The target was an HTH araC/xylS-type domain-containing protein from an unclassified member of the Acidobacteriota.

Target sequence: MKITDFIDNHPGKVDCNLDNICKQLGLALSGRQARRVFRRAMRIGFKEYLKKSRLAFAAEQLKKTTTVPIKAIAADAGYERTAEFGRSFKSLFLLSPTEFRAVWRQNKRAA

Starting antibody Fv, numbered sequentially along each chain: VH: EVQLVESGGGLVRPGRSLRLSCTVSGFPVGDYAISWVRQAPGKGLEWISFINSKAYDSTKEYAASVKGRFTISRDDSKNIAYLQMNSLKTEDTAVYYCTRVDNTSGRPGYPGVMHVWGQGTTVTVSS VL: DIQMTQSPSSLSASVGDRVTITCRTSQDISSNLAWYQQKPGKAPKLLIFDAPMRYTGVPSRFSGSGSGTVFTLTISSLQPEDFAAYYCQQGYSLPLTFGQGTRLEIK

Structure prediction before any mutation:
Amino acid sequence: MKITDFIDNHPGKVDCNLDNICKQLGLALSGRQARRVFRRAMRIGFKEYLKKSRLAFAAEQLKKTTTVPIKAIAADAGYERTAEFGRSFKSLFLLSPTEFRAVWRQNKRAA
Amino acid sequence: EVQLVESGGGLVRPGRSLRLSCTVSGFPVGDYAISWVRQAPGKGLEWISFINSKAYDSTKEYAASVKGRFTISRDDSKNIAYLQMNSLKTEDTAVYYCTRVDNTSGRPGYPGVMHVWGQGTTVTVSS
Amino acid sequence: DIQMTQSPSSLSASVGDRVTITCRTSQDISSNLAWYQQKPGKAPKLLIFDAPMRYTGVPSRFSGSGSGTVFTLTISSLQPEDFAAYYCQQGYSLPLTFGQGTRLEIK
């Protein structure tokens, strides 16, 4: 799906407005039409998909570095507030961003 | 605090029916997938049924061993999930756990991990 | 259906030992593998999810690794409270499936 490919490449830079995304991709769809088509194809709403993609992007950044502050990773994932990022991240990944990075680093050294 | 509590277990004869309840607190029951897992005496864990979150249209799935006999359901207003067990057999004797299943992959379509477990309710099917 | 094979089925070890439990899957499940600990008479509890990710409150002596079709749970220094059964579970597709379990006995 063109919309999911667009999101998955740079989720932190994606506009949450489907009208704008459709214009950027050259799709002849209104935002309402695109949201309906998206849910039918993906079996999940656009906003929930984007949220999960942004959190997955943040998780990959946390794996890559131990020195980048959580605040910077949250901003790169499209979150204005670090506290909301932390809560959303933990809701999905069961660990805070700090815990997640620490556990990943420990496992990498043990391997 | 997230908690799941099973009830409704007991001793029943083969061919009879029983309904298990999973009372959920700490989250809306429709926001996550709920699963039933059973464990026969001295045996391992067996997944038996799954109802997905409302975001995934509350789709239901069953293990082959119970399909056609068991029905999973959910009452969002009471925050309870149910397992209706019909045509019970002696091999259905087990401890039945309800679980909250979290898709931690960050991608849609994966069932996920059994993050939270209840303490279980015992079902004994015996003549 | 994805078959999950654990090895060994049981093992005995001493306090302080390093032990490894292996879970093999019949097809590639990427990193969608969880480990559970179950003590006698208790419900299972989550130890490890998404292959290497240790859940909150789980001691750091527990670690997971692997991807694809081969996964391991390692306990780096056994403690008396680690006497339990251990199960792997794939979260990749329905039907969800578990390994047959590993009983760990502490000498």

All structures and binding effects described here were predicted by computation, and none was measured in a laboratory.

The first step changed heavy-chain Asn103 to Tyr and gave a large predicted loss. The asparagine, in CDR-H3, had only grazed target Leu92, yet the variant could not be placed reliably on the target. The bulky ring may have been hard to accommodate, and the starting sequence remained the parent.

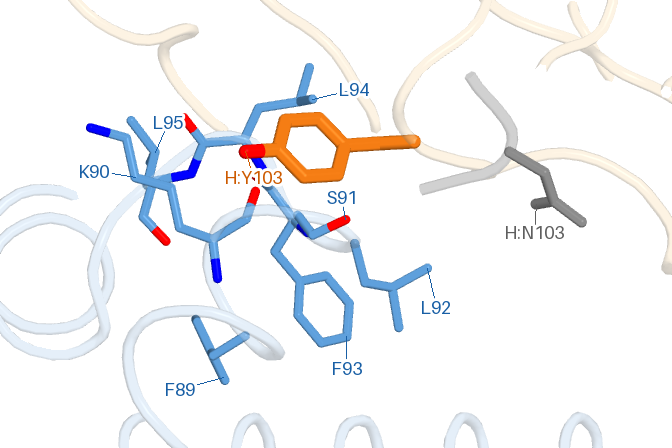
Heavy-chain Asn103 to Tyr, overlaid on the parent pose near target Leu92 to Leu94, with the old side chain gray, the new one orange and target residues blue. Here and below, any dashes link polar atoms that lie close in one sampled model; a bond that most other predictions lack is treated as absent in the text.

Next, heavy-chain Ala55 to Ser, Thr104 to Leu and Pro108 to Phe were combined with light-chain Asn32 to Tyr. The calculation strongly disfavored the set. The original heavy-chain residues had met target Arg39, Leu94 and Tyr49, respectively, while light-chain Asn32 had no stable contact. The variant had no dependable binding mode, and no single change could be blamed.

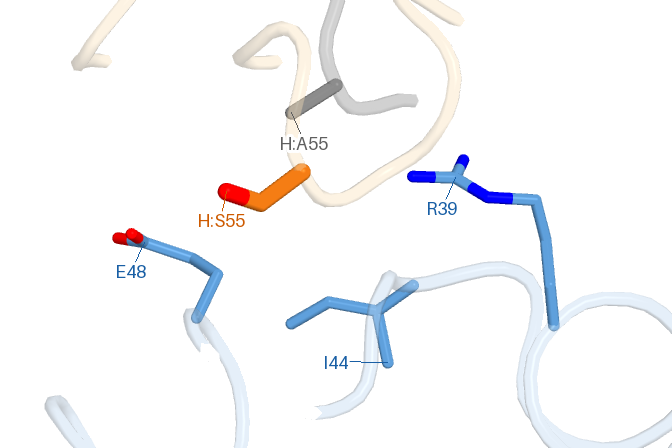
Heavy-chain Ala55 to Ser beside target Arg39, Ile44 and Glu48.

Light-chain Tyr92 to Lys scored above the parent sequence and was kept. Neither residue at this CDR-L3 position held a steady contact with the target, so the contacts did not explain the gain.

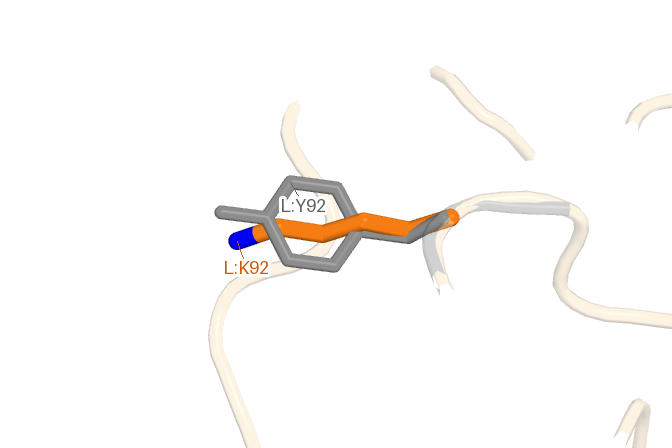
Light-chain Tyr92 to Lys, with no target residue close enough to show.

Changing light-chain Pro52 to Thr brought a predicted loss. The CDR-L2 proline had rested against target Trp104 and Asn107, whereas threonine hydrogen-bonded to Asn107 through both backbone and side chain. Polar bonds at an exposed site compete with water, and here they apparently failed to repay the lost packing.

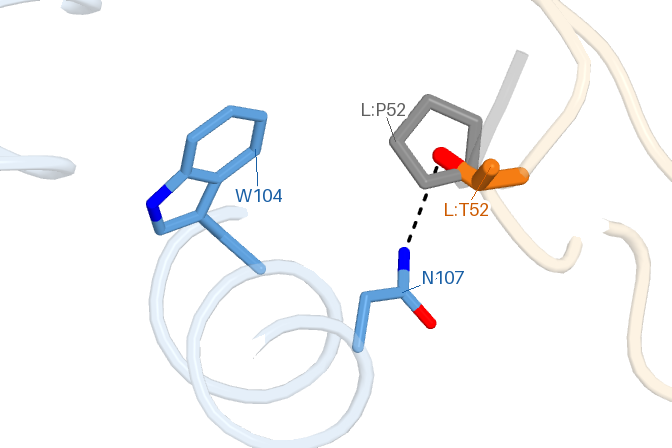
Light-chain Pro52 to Thr with target Trp104 and Asn107.

The following step joined light-chain Pro52 to Thr with heavy-chain Asp102 to Thr, Asn103 to Asp and Pro108 to Phe. This combination was favored and became the parent sequence. In the heavy chain, position 102 stayed against target Leu94, position 103 still skimmed target Leu92, and Phe108 retained target Tyr49 but gave up Ile44. Heavy-chain Ala55 and Val113 gained contact with target Glu48 and Leu94, respectively, and light-chain Thr52 again bonded to target Asn107. Since that threonine had lost on its own, the benefit probably involved the CDR-H3 changes, though it could not be divided among them.

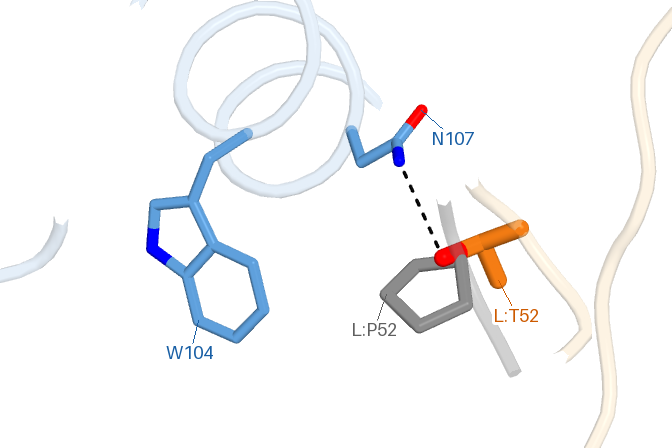
Light-chain Pro52 to Thr, as part of the combination, near target Trp104 and Asn107.

Heavy-chain Asp103 to Ser scored below the new parent. Both residues merely brushed target Leu92, and heavy-chain Tyr56 picked up contact with target Lys52. Direct contacts offered little explanation, although removing a negative charge near that lysine may have been costly.

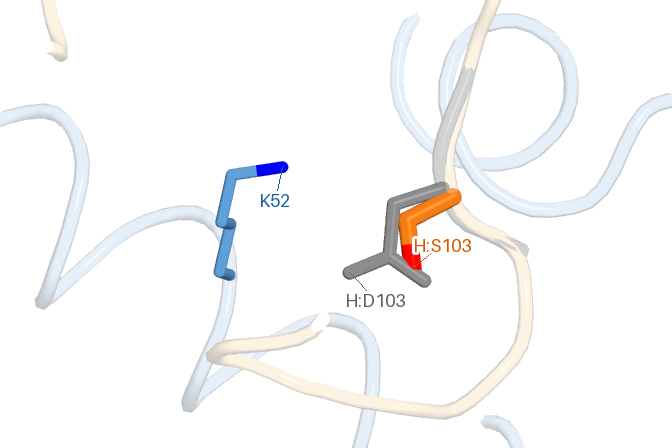
Heavy-chain Asp103 to Ser near target Lys52.

Heavy-chain Val113 to Glu was disfavored. Valine had nestled against target Leu94, which glutamate hardly reached. A carboxylate is a poor partner for a hydrocarbon side chain, a likely reason for the loss.

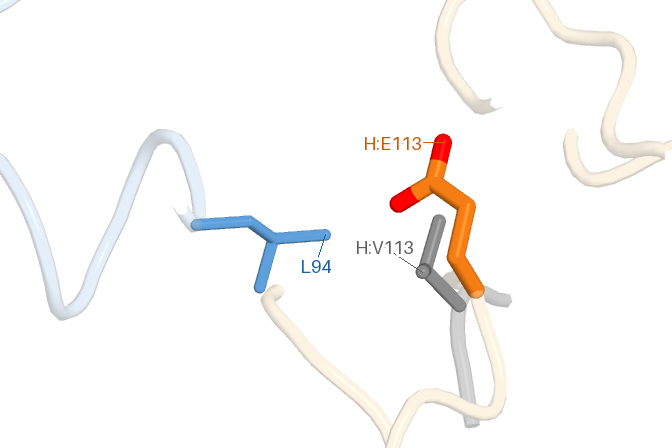
Heavy-chain Val113 to Glu beside target Leu94.

With heavy-chain Tyr110 to Pro came a predicted gain, and the change was carried forward. Tyrosine had found no steady partner, but proline lay against target Phe93, and heavy-chain Phe108 now reached target Leu92. Some contacts lapsed: heavy-chain Tyr56 with target Lys52, heavy-chain Thr104 with target Leu94, and light-chain Phe49 with target Phe93. Proline restricts the backbone and may have settled CDR-H3 into a better fit. In this parent, heavy-chain Asp103 also formed a salt bridge with target Lys52.

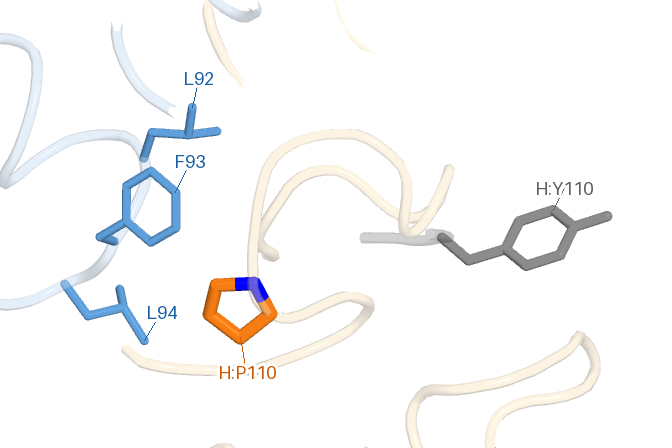
Heavy-chain Tyr110 to Pro by target Leu92, Phe93 and Leu94, with the old binder overlaid on the new pose.

Heavy-chain Tyr32 to Leu, Ala55 to Ser, Asp57 to Gly and Arg107 to Ile together scored about level with the parent sequence, which was retained. Position 32 lost target Ser91, position 57 lost its salt bridge to target Arg39, and position 107 drew back from target Tyr49, while Ser55 stayed against target Glu48. The bridge from heavy-chain Asp103 also disappeared. Either these interactions contributed little, or new contacts compensated, with heavy-chain Tyr56 meeting target Lys52 and heavy-chain Phe108 meeting target Ala56.

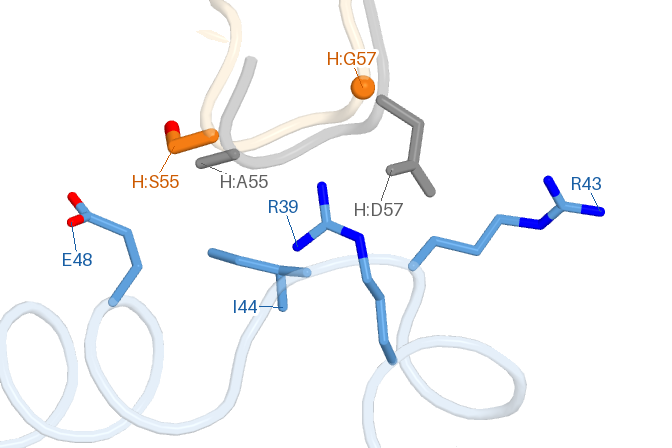
Heavy-chain Ala55 to Ser and Asp57 to Gly near target Arg39, Arg43, Ile44 and Glu48.

Heavy-chain Asp103 to Asn and Phe108 to Ile, made with light-chain Thr52 to Phe and Lys92 to Tyr, produced a large predicted loss. Heavy-chain Phe108 had lain among target Tyr49, Lys52, Ser53 and Leu92, but isoleucine held none of them. The salt bridge from position 103 vanished, as did the contact of heavy-chain Pro110 with target Phe93. Light-chain Phe52 traded hydrogen bonds for packing against target Trp104 and Asn107, and light-chain Tyr92 had no steady partner. Disengagement of CDR-H3 was a plausible cause, but the step also undid the earlier gain at light-chain position 92.

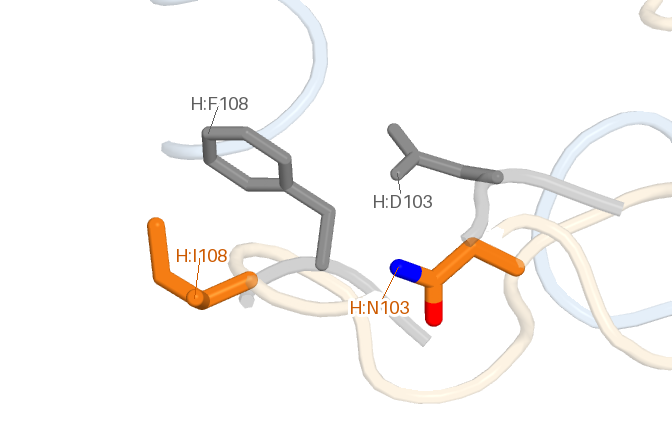
Heavy-chain Phe108 to Ile and Asp103 to Asn, with the old binder overlaid on the new pose and no target residue close enough to show.

Light-chain Thr56 to Asn was disfavored by the calculation. The CDR-L2 threonine had both touched and hydrogen-bonded to target Glu99, whereas asparagine made only glancing contact with Glu99 and Leu95. Both side chains can donate hydrogen bonds, so the geometry of the short hydroxyl-bearing one seemed to matter.

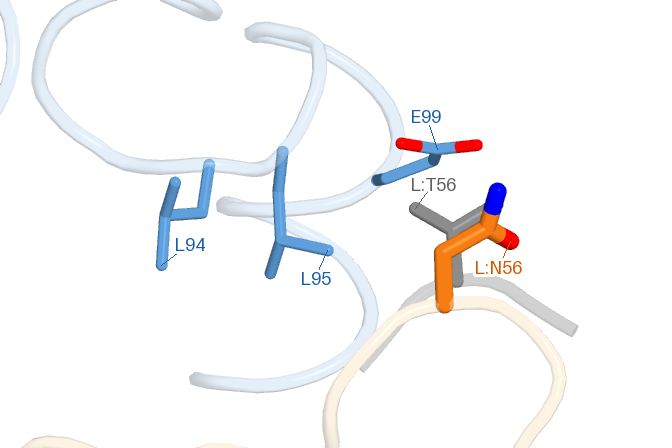
Light-chain Thr56 to Asn with target Leu94, Leu95 and Glu99.

Heavy-chain Tyr32 to Phe made no appreciable predicted difference and was not adopted. The CDR-H1 ring stayed against target Ser91 while the hydrogen bond was lost, suggesting that the hydroxyl added little.

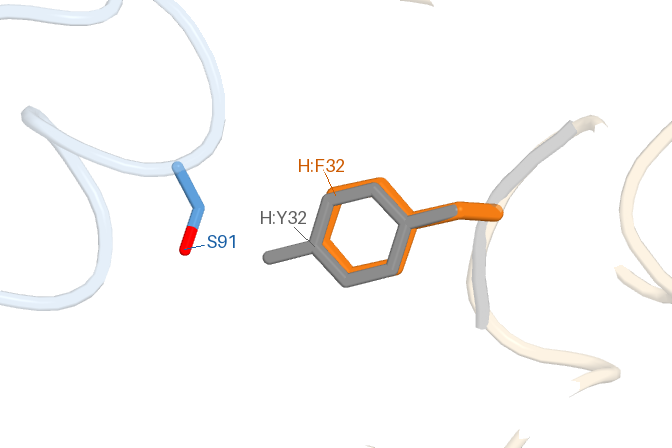
Heavy-chain Tyr32 to Phe beside target Ser91.

Light-chain Phe49 to Asp scored far below the parent sequence. This framework phenylalanine had covered target Leu94 and Leu95, and with aspartate no reliable complex emerged. Replacing a broad nonpolar surface with a charge probably undermined a central hydrophobic contact.

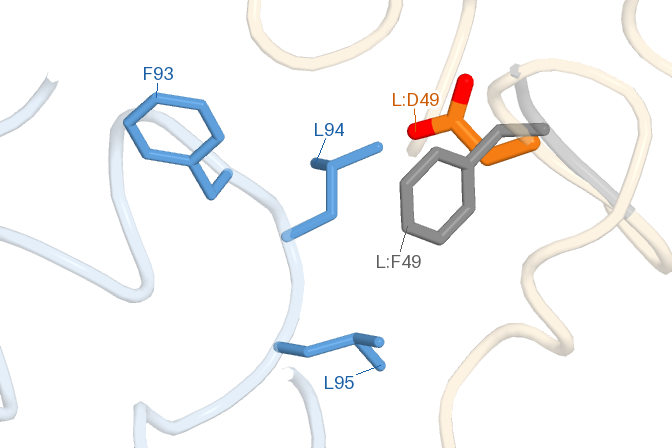
Light-chain Phe49 to Asp, overlaid on the parent pose near target Phe93, Leu94 and Leu95.

The calculation was essentially indifferent to heavy-chain Arg107 to Tyr, and the parent stood. Tyrosine kept arginine's contact with target Tyr49, added Met42 and Ile44, and hydrogen-bonded to the Met42 backbone. However, heavy-chain Asp103 lost its salt bridge, heavy-chain Phe108 exchanged target Leu92 for Ala56, and light-chain Met53 left target Trp104. Local gains were apparently offset elsewhere.

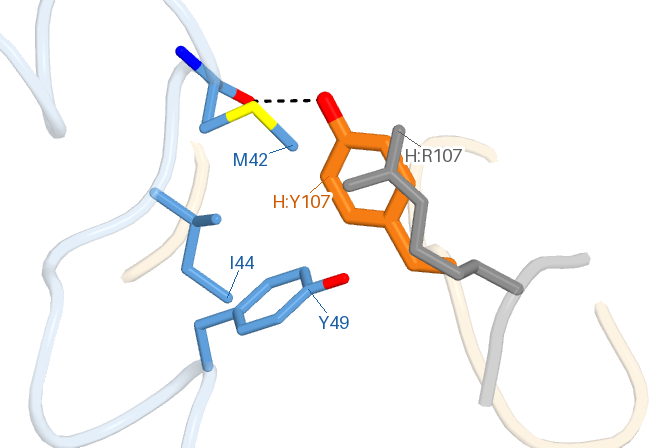
Heavy-chain Arg107 to Tyr among target Met42, Ile44 and Tyr49.

Light-chain Tyr55 to Gln was strongly disfavored. The CDR-L2 ring had pressed against target Leu94, while glutamine only skirted Leu94 and Leu95. Heavy-chain Phe108 also lost target Ser53 and Leu92, and heavy-chain Asp103 lost its bridge, although heavy-chain Tyr56 and Thr104 regained contacts. The aromatic ring may therefore have helped to seat the wider interface.

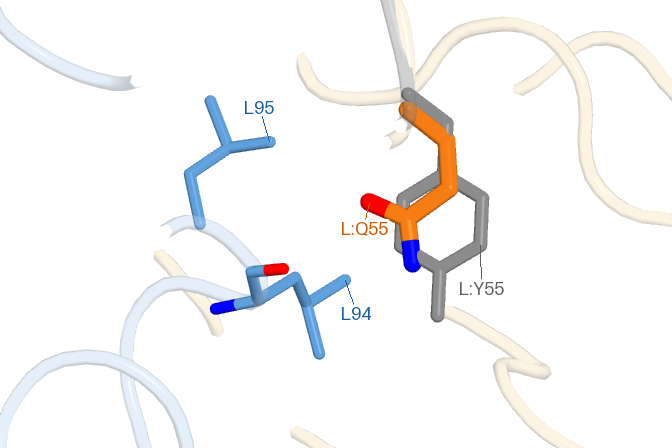
Light-chain Tyr55 to Gln beside target Leu94 and Leu95.

Heavy-chain Gly30 to Ser left the prediction about the same and was set aside. Neither residue at this CDR-H1 position engaged the target steadily.

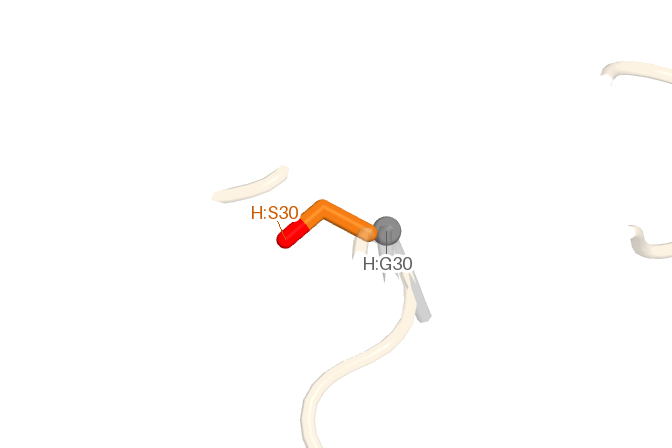
Heavy-chain Gly30 to Ser, with no target residue close enough to show.

Heavy-chain Lys54 to Asp likewise scored on a par with the parent sequence and was not kept. This CDR-H2 position hydrogen-bonded to target Arg39 through its backbone before and after, which probably explained why reversing the charge mattered so little.

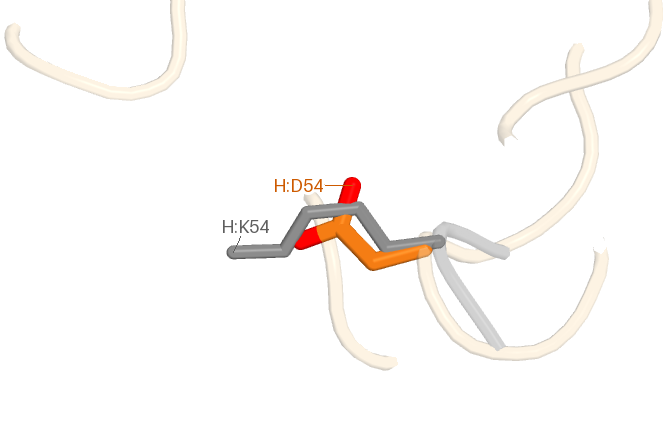
Heavy-chain Lys54 to Asp, with no target residue drawn.

The best design thus carried heavy-chain Asp102 to Thr, Asn103 to Asp, Pro108 to Phe and Tyr110 to Pro, with light-chain Pro52 to Thr and Tyr92 to Lys. It scored far above the starting antibody, and its interface was predicted with confidence.

Final sequence: VH: EVQLVESGGGLVRPGRSLRLSCTVSGFPVGDYAISWVRQAPGKGLEWISFINSKAYDSTKEYAASVKGRFTISRDDSKNIAYLQMNSLKTEDTAVYYCTRVTDTSGRFGPPGVMHVWGQGTTVTVSS VL: DIQMTQSPSSLSASVGDRVTITCRTSQDISSNLAWYQQKPGKAPKLLIFDATMRYTGVPSRFSGSGSGTVFTLTISSLQPEDFAAYYCQQGKSLPLTFGQGTRLEIK

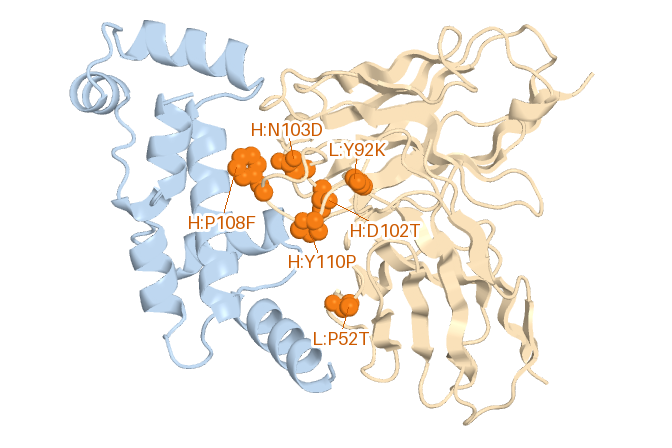
The whole final complex, with the target pale blue, the binder pale orange and side chains that differ from the start as orange spheres.

Above all, the predictions favored nonpolar cover for the target loop bearing Leu94 and Leu95. Aromatic rings at light-chain positions 49 and 55 and valine at heavy-chain position 113 supplied it, and charged or polar replacements lost at each. Next to this loop, heavy-chain Pro110 suited target Phe93. Heavy-chain Phe108 fitted between target Tyr49 and Leu92, although its contribution was never isolated.

Among polar contacts, the calculation preferred threonine at light-chain position 56, facing target Glu99, and aspartate at heavy-chain position 103, near target Lys52, where serine and especially tyrosine were disfavored. Lysine scored above tyrosine at light-chain position 92 without an evident contact, and light-chain Thr52 was no improvement by itself. Heavy-chain positions 30, 32, 54 and 107 tolerated the changes tried. The predictions argued most clearly against putting charge or polarity on the target's leucine patch, and gave no reason to value an added hydrogen bond when it came at the expense of packing.